# Side-chain recognition in a minibinder for a PTS EIIB domain

The target is a PTS EIIB type-3 domain-containing protein from the Terrabacteria group. EIIB domains relay phosphate during bacterial sugar uptake.

Target sequence: MKKIVLLCSQGASTSILVKAMEKAAAQMEYACDIHAYSINELNQVKDSADIILLGPQIRFQEAKVKQEASCKVMTIDMAMYGMMDGKGVLEVVKKEIG

Starting design, an 84-residue helical minibinder: NNGKLTEEEKQGLRDFLRYMREAVEKYKKGRGMTREFLLMIIREAIQILEKSVREMKEHGLDPEGVKIYEEAIEELKELVRELQ

In silico complex, binder last:
Amino acid sequence: MKKIVLLCSQGASTSILVKAMEKAAAQMEYACDIHAYSINELNQVKDSADIILLGPQIRFQEAKVKQEASCKVMTIDMAMYGMMDGKGVLEVVKKEIG
Amino acid sequence: NNGKLTEEEKQGLRDFLRYMREAVEKYKKGRGMTREFLLMIIREAIQILEKSVREMKEHGLDPEGVKIYEEAIEELKELVRELQ
């Protein structure tokens, strides 16, 4: 069971992507737990995540998140985010953490 | 570096601004992401930076970082105007 954390702004668009990823995970039979948090909640989640994904609107904070987290950190491709390509995002995640 | 921007954070911001400029120029050529999506990303980034600036000013932190963030906000606002 992989723990996937998305960090986002306060915006609501990330919930749609999470739902798309959950649907793709079920279809791919990829055992994962996917949750979105605000960047301000990083300290609460950074030690429990297998990977942290950043929304493109907070990409400029990637260096900070990498310095604070012990897991893999990467920013979601802007095109995948814009298309709500949950499968594409999960394929990248599976490649990075198995 | 509590309240002070690291060199890595400054570089990340410069990279983000370049990336968003490139995305807007691609849109102007009729390619890439939609106008509405680009506006959403840029406006949300502005909101995050403005919140950070307010917090830094309230705590008297990192005046150089405040200036850097304020200049980035202005560049992003220019991108918004170019999309309108």

The site spans loops and helices of the target. The stretch from P56 to K64 presents polar Q57, positively charged R59 and aromatic F60. A largely nonpolar patch comprises M78, A79, Y81, G82 and M84, while S9 and S13 offer hydroxyl groups.

All structures and binding effects here are computed rather than measured, and may be mistaken. Each variant is compared with its parent, the best design up to that point, and substitutions are always in the binder.

## 1. E44→R and K51→R

Binder E44, in helix 2, hydrogen-bonds to target S9 and Q57, while K51 only grazes target N40. The predicted effect of E44→R with K51→R on binding is strongly negative.

No reliable pose emerges, and the starting design remains the parent. Position 44 is the likelier cause, since arginine replaces a hydrogen-bond acceptor with a longer donor, but the two substitutions are not separated.

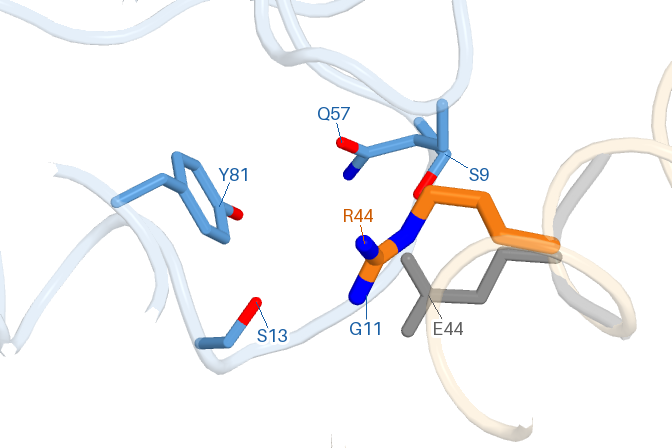
E44→R laid onto the parent's pose, with the old side chain in gray, the new one in orange, and target S9, S13, Q57 and Y81 in blue. Only one of the repeated predictions is pictured each time, with dashes for its possible hydrogen bonds; only those that persist from model to model count as bonds in the text.

## 2. F16→M and I48→S

Binder F16, in helix 1, and I48, in helix 2, both rest on target F60, and I48 also meets target I58. The variant with F16→M and I48→S is expected to bind much more strongly than the parent, and replaces it.

M16 spans target Q57, R59 and F60, and S48 retains contact with F60. Binder Y19 shifts from target M78 to R59, binder I41 and A45 gain packing, and binder E44 loses its bond to target S9. Flexible methionine and small serine may let the helices settle more closely, though neither can be credited alone.

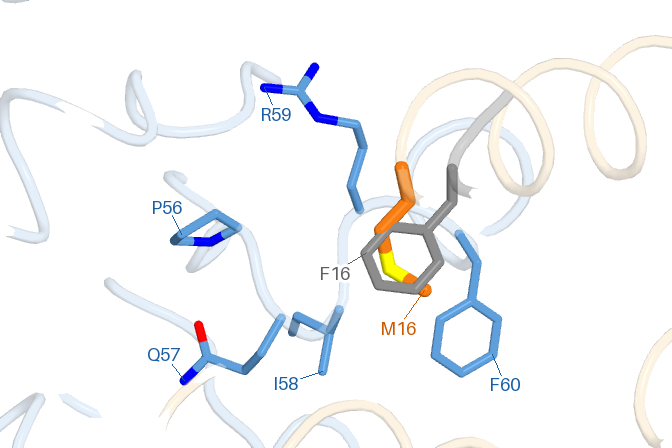
F16→M beside target Q57, R59 and F60.

## 3. M16→F and M33→Y

Binder M16 lies across target Q57, R59 and F60, and the loop residue M33 touches target M78 and G82. After M16→F and M33→Y, predicted affinity is lower, so the parent stays.

Y33 hydrogen-bonds to the backbone of target A79, but F16 misses target R59 and binder S48 leaves target F60. The rigid ring may fit less well than methionine at position 16, although Y33 could share the blame.

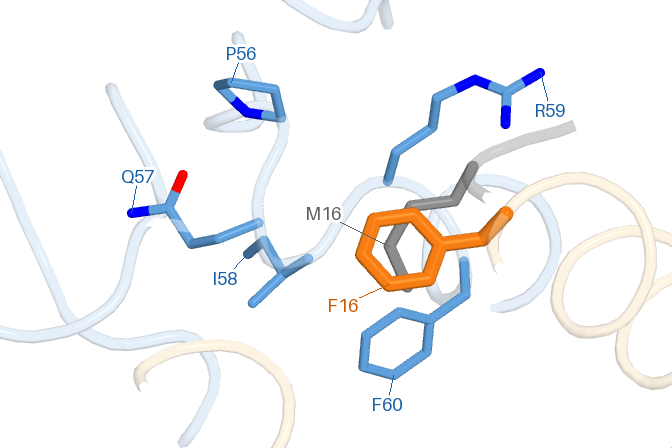
M16→F beside target Q57, R59 and F60.

## 4. I41→V and S52→T

In helix 2, I41 sits against target M78 and Y81, whereas S52 only brushes target F60 and Q61. The variant with I41→V and S52→T is predicted to lose affinity and is set aside.

V41 keeps Y81 but no longer reaches M78, while T52 remains peripheral. The loss of a methyl group from a nonpolar contact is the simplest explanation.

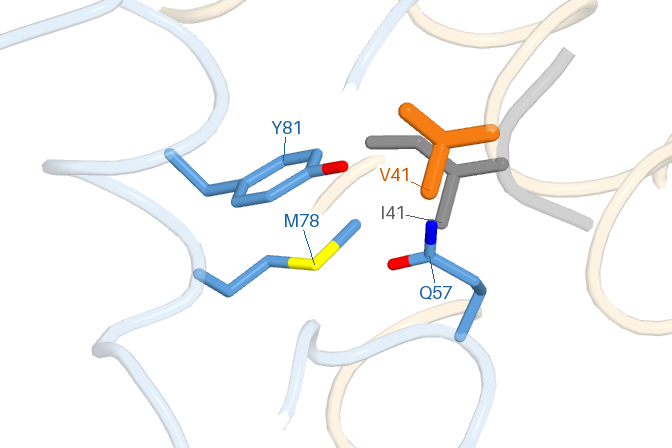
I41→V with target Q57, M78 and Y81.

## 5. M33→L, I41→H and E44→T

Binder M33 and I41 cover the patch around target M78, and E44 hydrogen-bonds to target Q57. As a result of M33→L, I41→H and E44→T, computed affinity falls sharply, and the parent is retained.

The variant cannot be placed on the target with confidence. Threonine may be too short for the glutamate's hydrogen bond, and histidine too polar for the patch, but the individual effects are unknown.

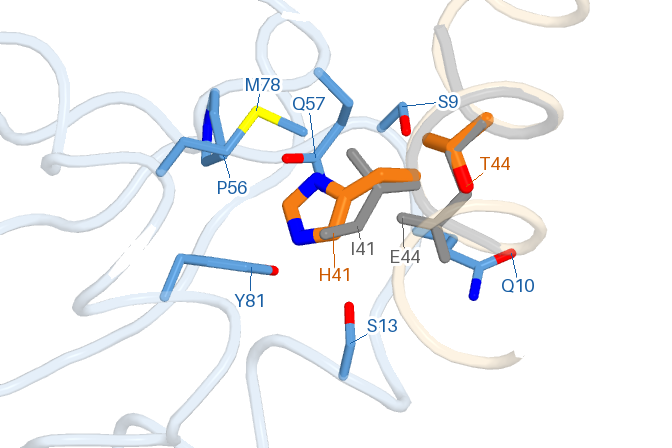
E44→T and I41→H laid onto the parent's pose, near target S13, Q57, M78 and Y81.

## 6. Y19→E

Binder Y19, in helix 1, leans on target R59. The modelled effect of Y19→E on binding is positive, and this variant becomes the parent.

E19 forms a salt bridge with R59 and also touches target M78. The charge pairing probably outweighs any repulsion from nearby target D77.

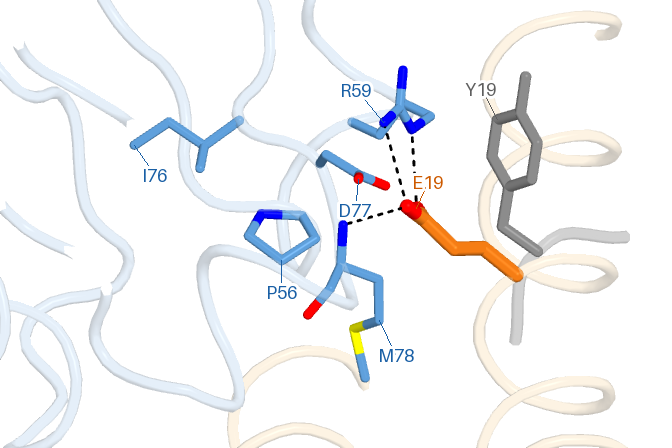
Y19→E among target R59, D77 and M78.

## 7. F37→A

Binder F37, in helix 2, contacts target S13, G82 and M84. The F37→A variant is expected to bind on par with the parent, which stays.

A37 keeps only G82, but binder M40 now meets target Y81 and M84, and binder M33 reaches target A79. These neighbours appear to compensate for the missing ring.

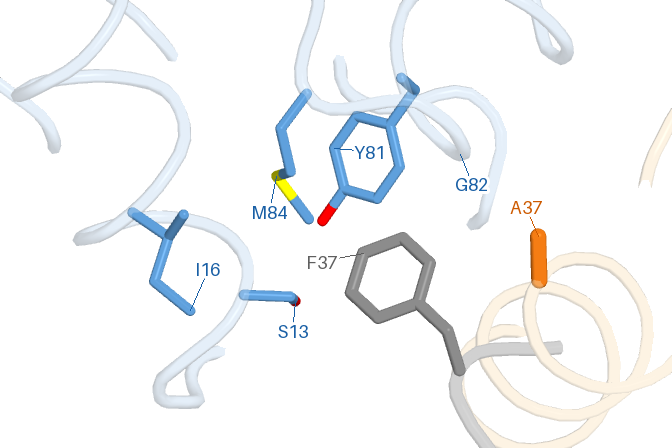
F37→A with target S13, Y81, G82 and M84.

## 8. G12→D

Binder G12, in helix 1, makes only glancing contact with target R59 and F60. After G12→D, predicted affinity is about the same, and the parent is unchanged.

D12 lies against F60 and hydrogen-bonds to the backbone of target A63. Its charge also approaches that of target E62, which may cancel the benefit.

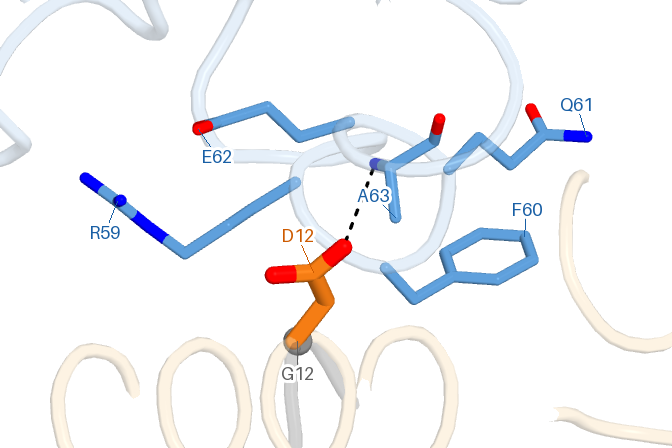
G12→D near target F60, E62 and A63.

## 9. L49→V

Binder L49, in helix 2, is among the side chains surrounding target F60. The L49→V variant is predicted to keep the affinity of the parent and does not displace it.

V49 still touches the ring, suggesting that a smaller hydrocarbon side chain suffices here.

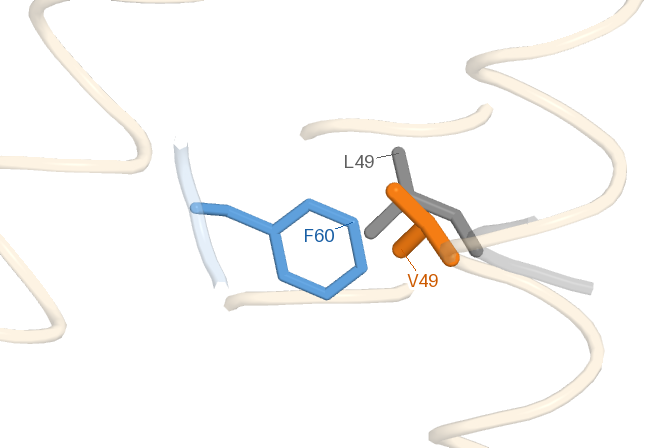
L49→V against target F60.

## 10. F37→T and L49→S

Binder F37 meets target S13, G82 and M84, while L49 rests on target F60. As a result of F37→T and L49→S, modelled affinity decreases greatly, and neither is kept.

T37 retains only G82, as alanine does, and S49 almost loses F60. Since both positions tolerate smaller nonpolar residues, polarity is the likely problem, perhaps chiefly beside F60.

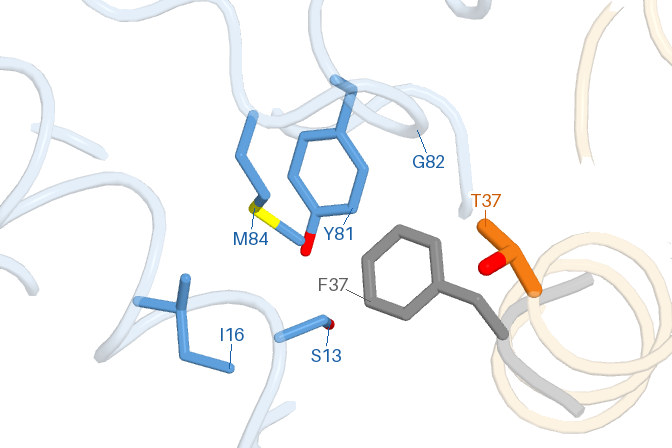
F37→T with target S13, Y81, G82 and M84.

## 11. D15→W, S48→L and Y69→M

Binder D15 skims target R59, while S48 and the helix 3 residue Y69 contact target F60. The computed effect of D15→W, S48→L and Y69→M on binding is strongly negative, so the parent stands.

W15 lies on R59, M69 keeps F60, and L48 touches target I58 and F60. These contacts do not explain the loss. Still, L48 resembles the original isoleucine, so bulk there may hinder close seating.

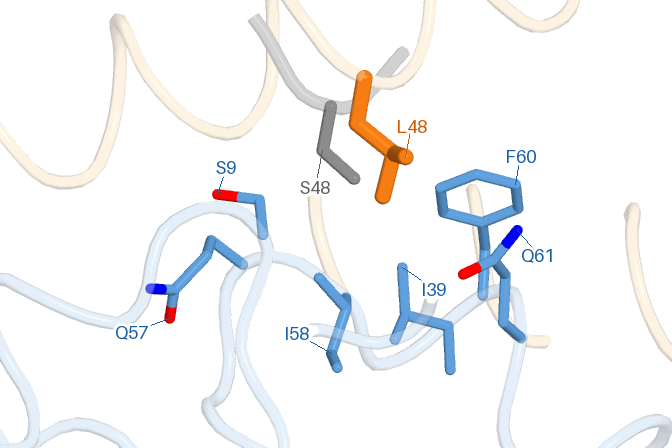
S48→L near target Q57, I58 and F60.

## 12. L13→F, L38→F and K51→T

Binder L13 rests on target F60, while L38 and K51 scarcely reach target M78 and N40, respectively. The variant with L13→F, L38→F and K51→T is predicted to lose much affinity and is dropped.

F13 keeps F60, T51 has no lasting contact, and F38 spreads over target M78, A79 and G82. Binder M33 loses target M78, and binder M16 loses target Q57 and I58. The added rings may displace existing packing.

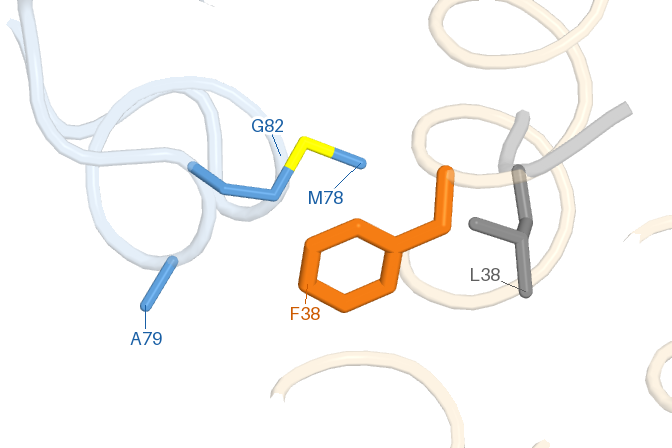
L38→F beside target M78, A79 and G82.

## 13. K51→E and S52→V

Binder K51 and S52 lie at the margin, near target N40 and F60, respectively. With K51→E and S52→V, predicted affinity holds, and the parent remains.

V52 now packs against F60, while E51 stays marginal. Tolerance of the reversal suggests that charge at position 51 matters little, although opposing effects could cancel.

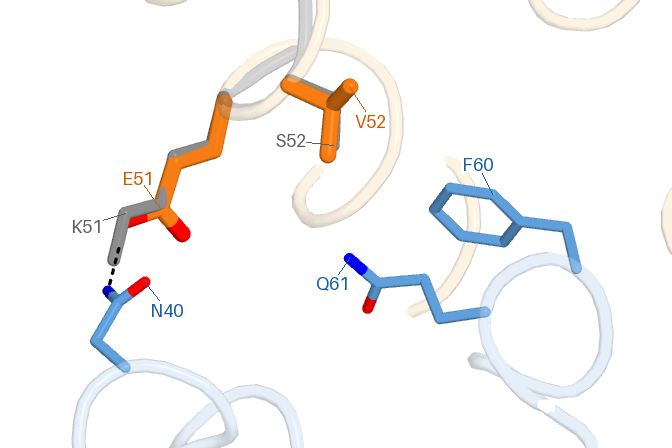
S52→V and K51→E with target N40, F60 and Q61.

## 14. A45→T

Binder A45, in helix 2, sits against target Q57. The predicted effect of A45→T on binding is negative, and alanine is kept.

T45 still touches Q57, but binder M20 loses that residue and binder M16 loses target I58. The branched side chain probably needs more room than this position offers.

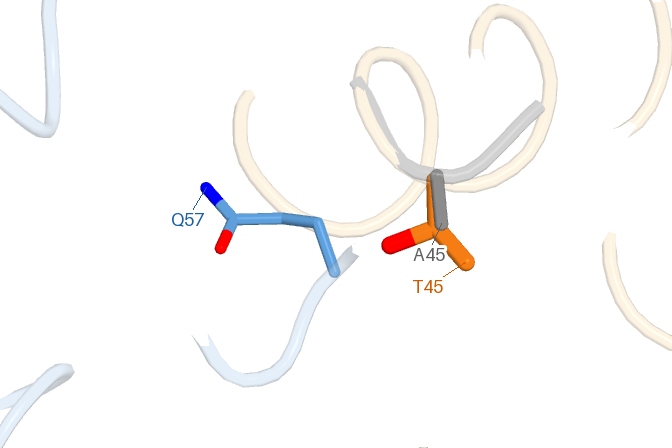
A45→T against target Q57.

## 15. L38→Y and Y69→I

Binder L38 lightly touches target M78, and Y69 lies against target F60. The variant with L38→Y and Y69→I is expected to bind far more weakly than the parent, which stays.

I69 makes no stable target contact. Y38 takes up target M78 and G82, both of which binder M33 loses. As in variant 12, a ring at position 38 may crowd the loop, though the lost F60 contact could also contribute.

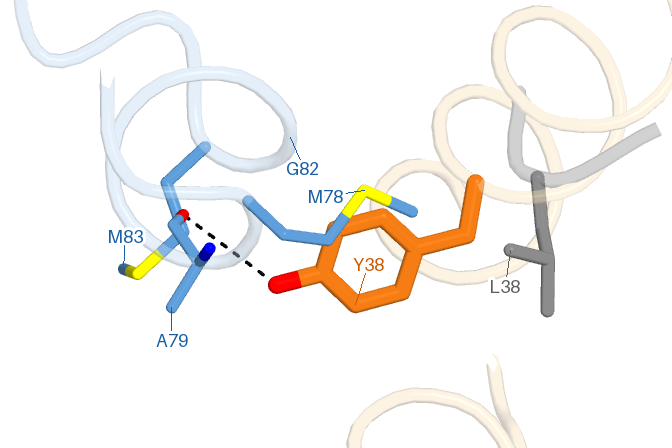
L38→Y beside target M78, A79 and G82.

## 16. M33→S, E44→I and A45→L

Binder M33 contacts target M78 and G82, E44 hydrogen-bonds to target S13 and Q57, and A45 adjoins Q57. After M33→S, E44→I and A45→L, computed affinity is much lower, and none is carried forward.

There is no dependable pose to inspect. Lost loop packing, lost hydrogen bonds and crowding at position 45 are all plausible causes.

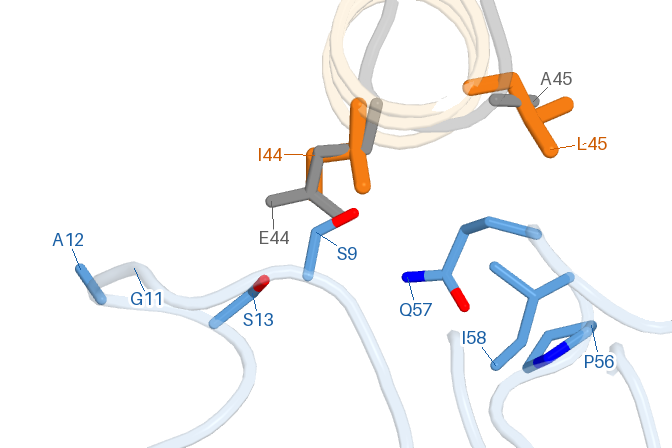
E44→I and A45→L laid onto the parent's pose, near target S9, S13 and Q57.

## 17. G12→D, F37→A and L49→V

Binder G12 grazes target R59 and F60, F37 meets target S13, G82 and M84, and L49 rests on F60. The variant combining G12→D, F37→A and L49→V is predicted to gain affinity and becomes the parent.

D12 hydrogen-bonds to the backbone of target E62 and A63, A37 keeps G82, and V49 keeps F60. Binder M40 again reaches target Y81 and M84, and binder E19 is no longer close to target D77. Each substitution is about neutral alone, so small benefits may add up, or together they may permit a better seating.

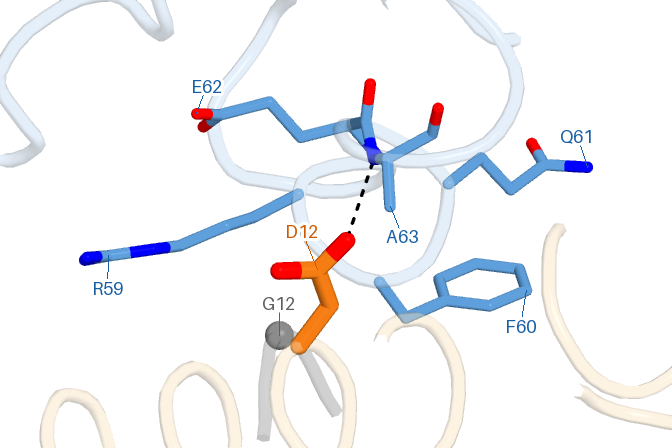
G12→D in the combined variant, near target F60, E62 and A63.

## 18. A23→V, A45→S and E55→Y

Binder A45 adjoins target Q57, while A23 and E55 hardly reach target M78 and N40, respectively. As a result of A23→V, A45→S and E55→Y, modelled affinity decreases, and the parent is retained.

V23 packs against M78, S45 keeps Q57, and Y55 finds no steady partner. Binder E44 loses a hydrogen bond to target Y81, and binder D12 nears the charge of target E62. A poor fit for serine at position 45 would agree with variant 14, but is not isolated here.

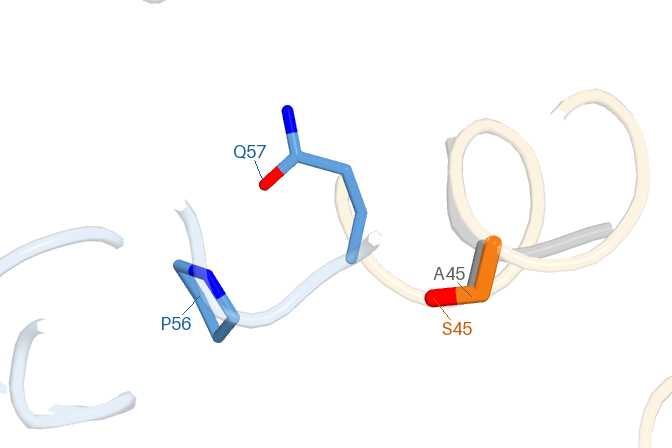
A45→S with target P56 and Q57.

## 19. Y69→E

Binder Y69 reaches target F60 from helix 3. The predicted effect of Y69→E on binding is about neutral, and the parent stays.

E69 only brushes F60, while binder D12 gains a salt bridge with target R59. Either the tyrosine contributes little or the new pairing offsets its loss.

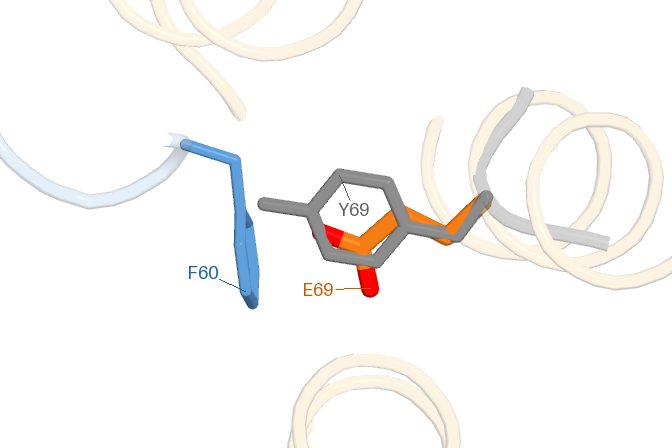
Y69→E beside target F60.

## The final design and what the target favors

Variant 17 is the best overall and is predicted to bind far more strongly than the starting design, with a confidently modelled interface. It carries G12→D, F16→M, Y19→E, F37→A, I48→S and L49→V.

Final sequence: NNGKLTEEEKQDLRDMLREMREAVEKYKKGRGMTREALLMIIREAIQSVEKSVREMKEHGLDPEGVKIYEEAIEELKELVRELQ

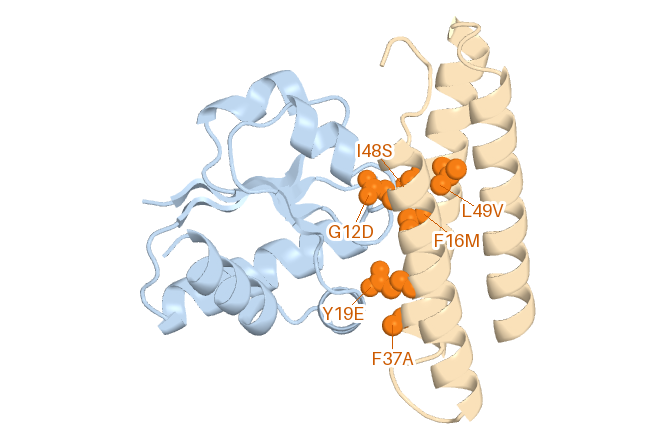
The final complex, with the target in pale blue, the binder in pale orange, and side chains that differ from the start as orange spheres.

Around target F60, the predictions favor a close enclosure of moderate bulk: binder L13, flexible M16, small S48 and a nonpolar residue at 49, with S52 and Y69 more open to change. Over the target's M78 and Y81 patch, they favor nonpolar side chains with enough reach, namely binder M20, M33, M40 and I41, while alanine suffices at 37.

The favored polar contacts come from acidic binder residues. E19 pairs with target R59, E44 hydrogen-bonds to target S13 and Y81, and D12 engages the target backbone, helping in company with A37 and V49. Binder position 45, facing target Q57, fares best as alanine.

The predictions argue against enlarging position 45. On the less direct evidence of combined substitutions, they also disfavor replacing E44, shortening I41, adding bulk at 48, putting a ring at 38 and making 49 polar.